Client: The target is an acyl carrier protein from Paracoccaceae. Its sequence: MTGNSTDLCELIRAVLSEAVGSDLGPEDDFFAAGGDSLAAEQVLAALSTRLSRPVEGWMLLDHPTATSLAAALSATR

The starting nanobody: QVQLVESGGGLVQAGGSLRLSCTASGYTGTPNIMAWYRQAPGKERELVAAIFIDGVIFYADSVKGRFTISRDNTKNTVSLQMDSLKPEDTAVYYCNARIVDTGRGITYYFWGQGTQVTVSS

Here is the predicted structure of the unmutated complex.
Amino acid sequence: MTGNSTDLCELIRAVLSEAVGSDLGPEDDFFAAGGDSLAAEQVLAALSTRLSRPVEGWMLLDHPTATSLAAALSATR
Amino acid sequence: QVQLVESGGGLVQAGGSLRLSCTASGYTGTPNIMAWYRQAPGKERELVAAIFIDGVIFYADSVKGRFTISRDNTKNTVSLQMDSLKPEDTAVYYCNARIVDTGRGITYYFWGQGTQVTVSS
């Protein structure tokens, strides 16, 4: 399994989808799909664990789609 | 119809304090998220602080411990108390409100016109 932004995007998409309880596409806005503060905290905790790095709330607020968050996380450590 | 009006900006010495306020009018509900962003000349706009309708708060690392966001849902007002100000806090500060339309699957973003904060050394 080769690592790339597509793999990261799919991981994020799955985590976002689970938190809101529906199947989100990679360009679907997490908050528009019903992501509230509780779902946001669940996403941040799950991604931080899976990626072994802190994922901060401002990242999700500014990058509310799987594609945009994957790009933002790929640009930082 | 939704209009955000900021106030409280100005010129202040480093180490000083300012309190920004923003009121959302023309909306009978309560915005899902209210936030403050800032943009310095030549830089990208960045989140400063956000507060959810239920009171959960996120801060940018650069302001944590110095800035405090709060909201009054009876007046649809969000405030930002800025203490221990530094020259690097100089920017135009924008109020932001996010209103979620789950039926259409979109988030509407509303922005104020901005208020200048200038911190002199």

What is the site like?

Consultant: It is mostly helical, with hydrophobic F31, L44, W58 and L61 alongside polar S37, E41 and D62, plus neighbouring loops. Numbering runs sequentially along each chain, without an antibody scheme. All structures and binding changes here are predicted, not measured.

Client: Does binding get worse or better with the binder edits F58R/Y109F?

Consultant: Much worse, most likely. Binder F58, in CDR2, rests against target L44, G57 and L61, while Y109 in CDR3 only grazes the target. The variant has no reliable pose. A charge probably suits that hydrophobic patch poorly, though the edits aren't tested separately.

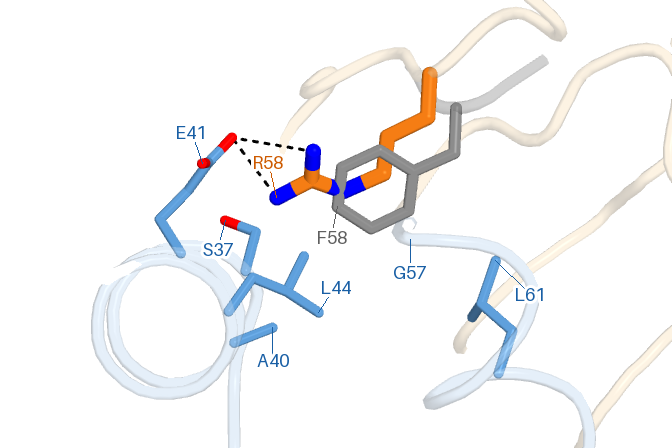
F58R near target L44, G57 and L61, with the old side chain gray, the new orange and target residues blue. Each close-up shows one of several predicted models, with close polar atoms joined by dashes; the text follows the consensus of the predictions, so the two can differ.

Client: True or false: F52S/G105W would boost affinity.

Consultant: False; predicted affinity falls sharply, with no dependable pose. Serine removes the CDR2 ring lying against target F31 and S37, while tryptophan adds bulk where CDR3 skims target A32. Either could be responsible.

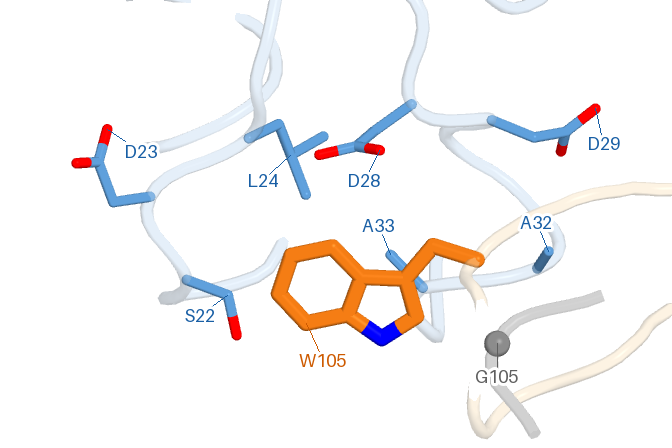
G105W near target D28, D29, A32 and A33.

Client: Does I33G/R98Y do anything to binding?

Consultant: Yes, it is predicted to weaken it greatly, leaving the pose uncertain. Binder I33, in CDR1, meets target F31; R98, in CDR3, lies against target L61 and hydrogen-bonds to its backbone. Glycine has no side chain to pack, and tyrosine may not reproduce that bond.

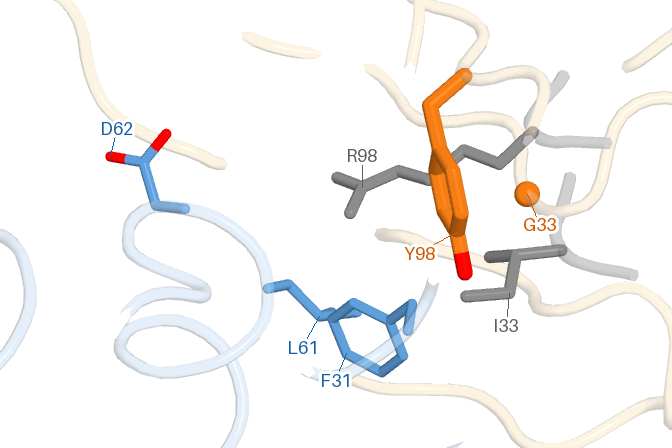
R98Y and I33G with target F31, L61 and D62.

Client: Indicate whether D54K/F58H raises, lowers or preserves binding.

Consultant: It lowers predicted binding, and no convincing pose emerges. Binder D54, in CDR2, hydrogen-bonds to target S37, and lysine cannot accept such a bond. Histidine also puts a smaller, more polar ring at position 58.

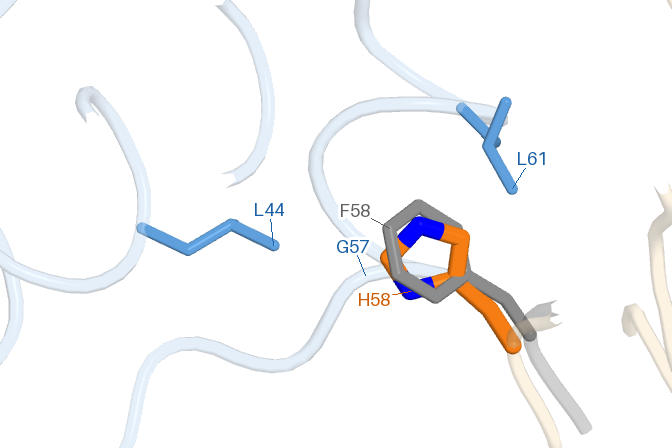
F58H beside target L44, G57 and L61.

Client: Does D54Y/V56Y favour binding or disfavour it?

Consultant: The prediction disfavours it. Binder Y56 keeps valine's contact with target S37 and adds E41, and binder F52 reaches target L61. But Y54 has no lasting contact, so the lost hydrogen bond may outweigh these gains.

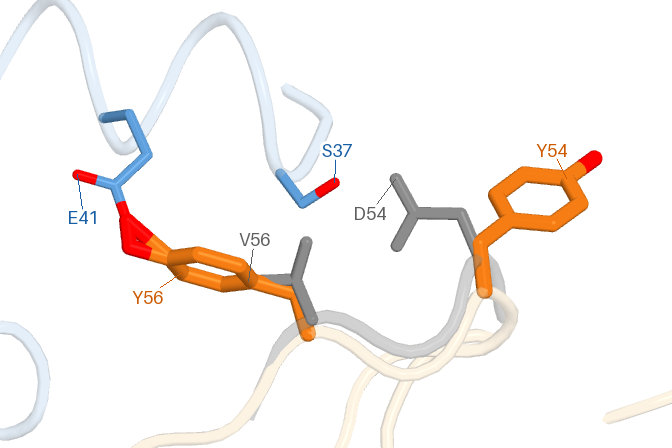
V56Y and D54Y near target S37 and E41.

Client: What happens to binding with I33T/V100L?

Consultant: It likely drops a long way, with no trustworthy pose. Binder I33 and CDR3's V100 both contact target F31, and V100 also meets A32. Threonine adds polarity and leucine changes the shape, perhaps spoiling a close fit.

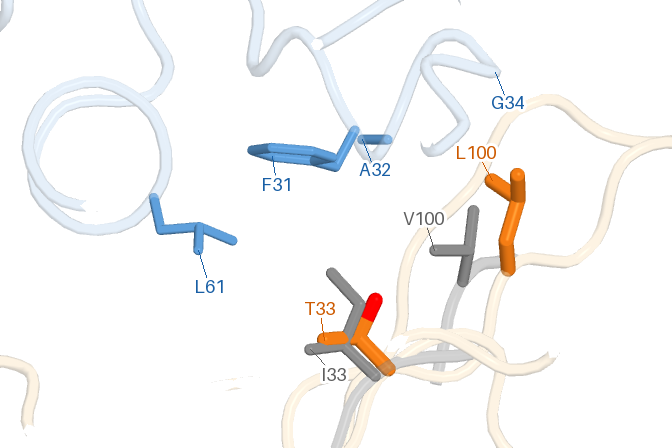
V100L and I33T around target F31, A32, G34 and L61.

Client: Is binding worse or better with F52Y/I106L?

Consultant: Worse, most likely. Binder Y52 still meets target F31 and S37, L106 in CDR3 still brushes target A32, and binder T107 gains a hydrogen bond to target D29. These contacts don't explain the decline.

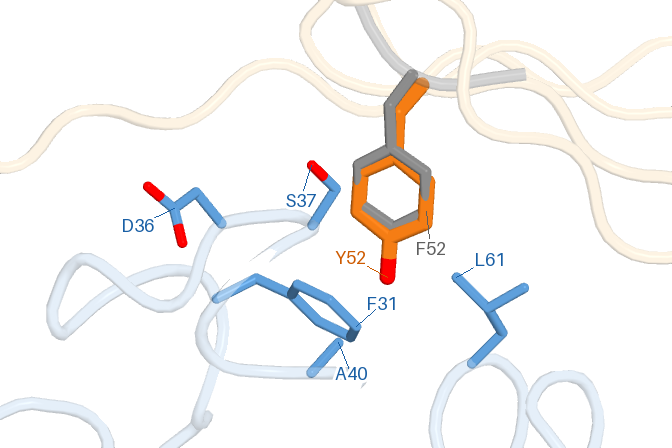
F52Y among target F31, D36, S37, A40 and L61.

Client: True or false: G105N/I106T would boost affinity.

Consultant: False; predicted affinity stays about level. Both binder positions still skim target A32, and N105 also brushes target D28 and A33. This edge seems to tolerate modest polar side chains. The starting nanobody remains the working design.

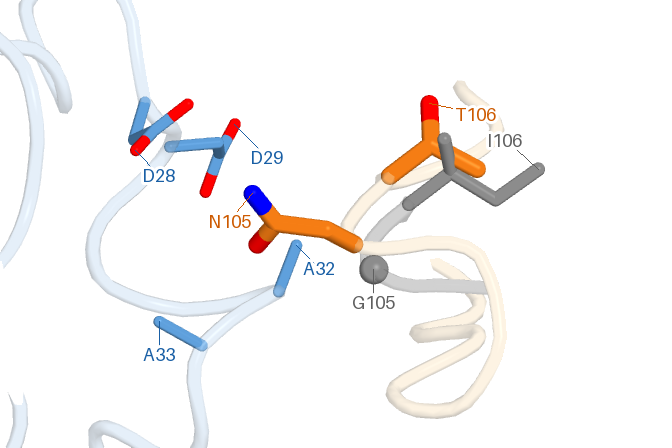
G105N and I106T near target D28, D29, A32 and A33.

Client: Does F52S/R98L affect binding at all?

Consultant: Yes, it is expected to weaken it severely, and the pose is unresolved. The binder gives up its ring against target F31, and leucine's side chain cannot replace arginine's hydrogen bond to target L61. Both losses may matter.

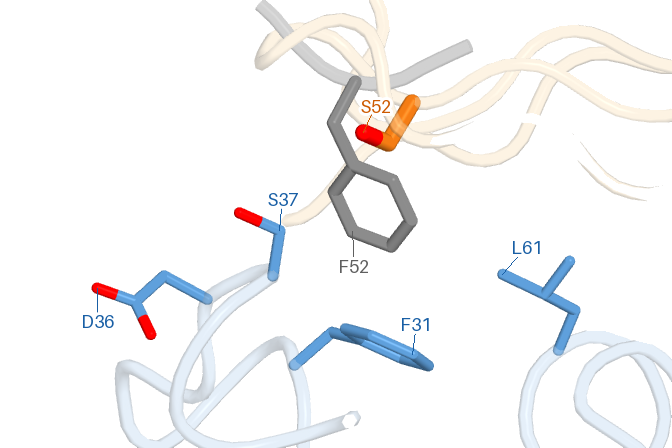
F52S near target F31, D36, S37 and L61.

Client: Does F58D/T102Y raise, lower or preserve binding?

Consultant: It lowers computed binding, without a credible pose. Aspartate brings charge to the patch around target L44 and L61, plausibly a poor match. Tyrosine also enlarges a CDR3 residue that only grazed target A32 and G34.

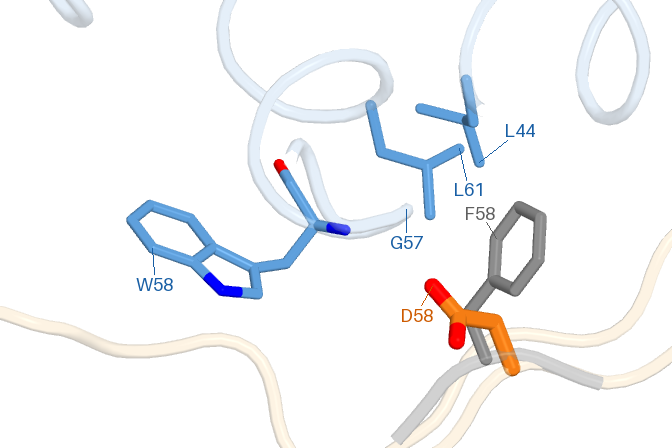
F58D beside target L44, G57, W58 and L61.

Client: Does F52D/D101G favour binding or disfavour it?

Consultant: The prediction strongly disfavours it, and the pose is unreliable. Aspartate replaces the binder ring against target F31, on an already acidic protein. Binder D101 hardly meets target A32, but glycine there could loosen CDR3.

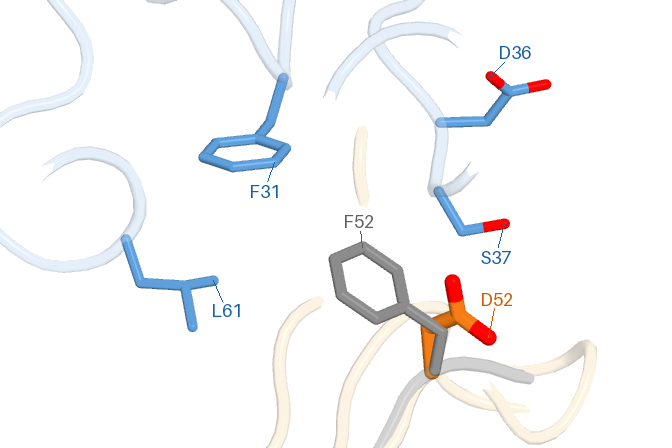
F52D, with the variant laid onto the earlier design's pose, near target F31, D36, S37 and L61.

Client: What happens to binding with G105S/I106V?

Consultant: It likely goes up, and this becomes the working design. Both binder positions only brush target A32, before and after, so contacts don't explain the gain. Serine might restrain the loop more than glycine, but that is conjecture.

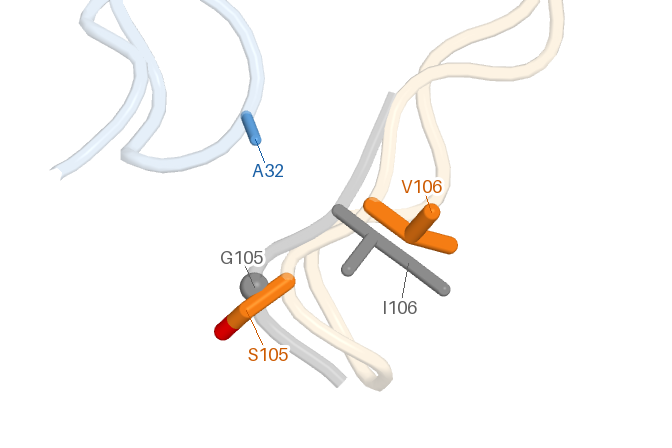
G105S and I106V beside target A32.

Client: From there, is binding worse or better with I33N/R98W?

Consultant: Far worse, most likely, with no settled pose. Binder I33 now touches both target F31 and L61, a hydrophobic setting that probably suits asparagine badly. Tryptophan also lacks arginine's flexible reach toward the target L61 backbone.

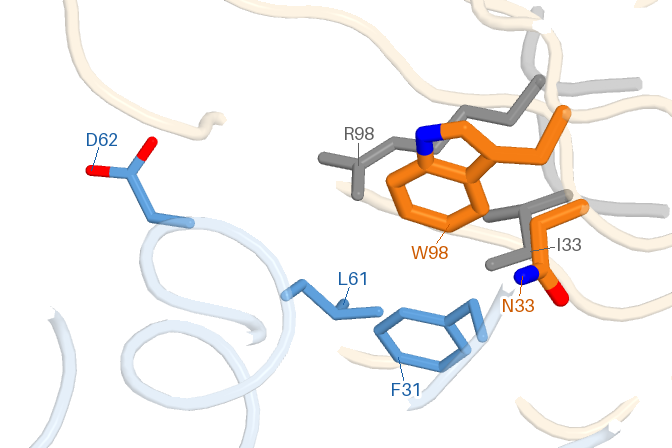
R98W and I33N with target F31, L61 and D62.

Client: True or false: T102V/Y109N would boost affinity.

Consultant: True, predicted affinity rises, and both edits join the working design. Binder V102 sits against target G34, which threonine only grazed, while N109 loses tyrosine's faint contact with target D29. A methyl in place of a hydroxyl may fit better against glycine, though this step cannot credit either edit alone.

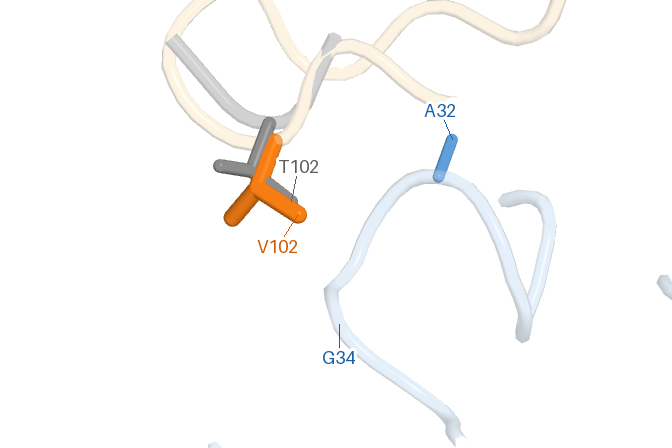
T102V beside target A32 and G34.

Client: Does F58Y/V102G do anything to binding?

Consultant: Yes, it is predicted to weaken it greatly. Binder F58 by now also touches target A40 and E41. Tyrosine hydrogen-bonds to E41 but loses A40, while binder F52 gains target L61. Binder G102 lets go of target G34. That loss, or the cost of burying a hydroxyl, may outweigh the new bond.

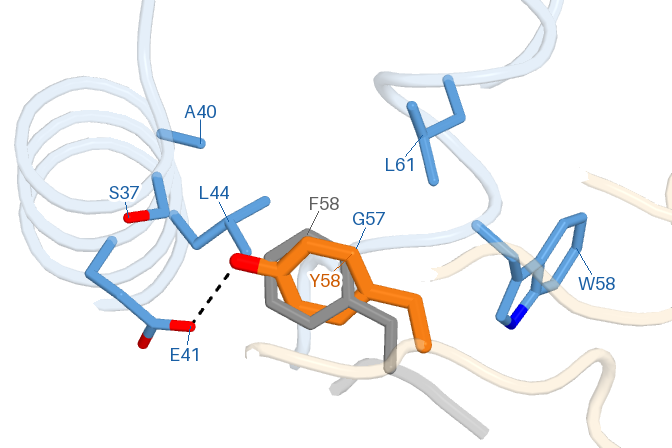
F58Y among target A40, E41, L44, G57 and L61.

Client: Indicate whether V102S/T107N raises, lowers or preserves binding.

Consultant: It lowers predicted binding. Binder S102 leaves target G34, and N107 loses threonine's by now faint contacts. Elsewhere, binder R98 and V100 stop packing against target L61 and F31 respectively, and binder Y37 trades its hydrogen bond with target D62 for one to the L61 backbone. New contacts from binder L47 and F52 apparently don't compensate.

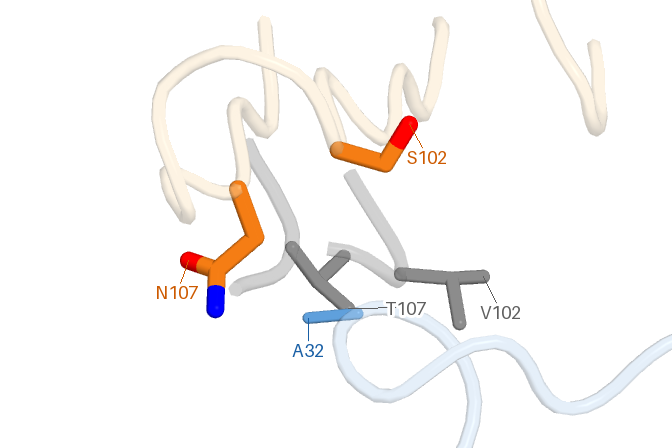
T107N and V102S near target A32, with the old binder laid onto the new pose.

Client: Which design is best overall?

Consultant: The working design with T102V/G105S/I106V/Y109N. It is predicted to bind far better than the start, with moderate confidence in its interface. Its sequence: QVQLVESGGGLVQAGGSLRLSCTASGYTGTPNIMAWYRQAPGKERELVAAIFIDGVIFYADSVKGRFTISRDNTKNTVSLQMDSLKPEDTAVYYCNARIVDVGRSVTYNFWGQGTQVTVSS

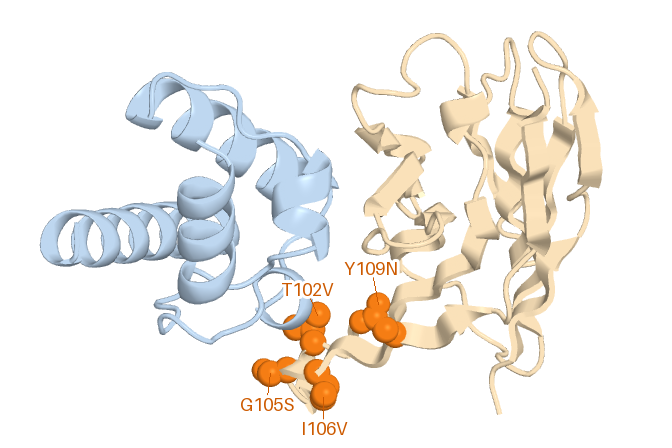
The final complex, with the target pale blue, the binder pale orange and side chains differing from the start as orange spheres.

Client: So what does this target want from a binder?

Consultant: The predictions favour hydrophobic cover for target F31, L44 and L61: phenylalanine at binder positions 52 and 58, with I33 and V100 alongside. They favour keeping binder D54 as a hydrogen-bond acceptor for target S37, and R98 as a donor to the target L61 backbone. In the modelled framework contacts, binder Y37 bonds to target D62, L47 meets target W58, and K64 forms a salt bridge with target E56, though none of these is edited.

Gains come at the CDR3 margin, where the predictions favour valine against target G34, with S105, V106 and N109 nearby. They disfavour charge, shrinkage or even an added hydroxyl at binder positions 52 and 58, and glycine or polar residues at 33. Every edit comes paired, so these single-position preferences remain inferences.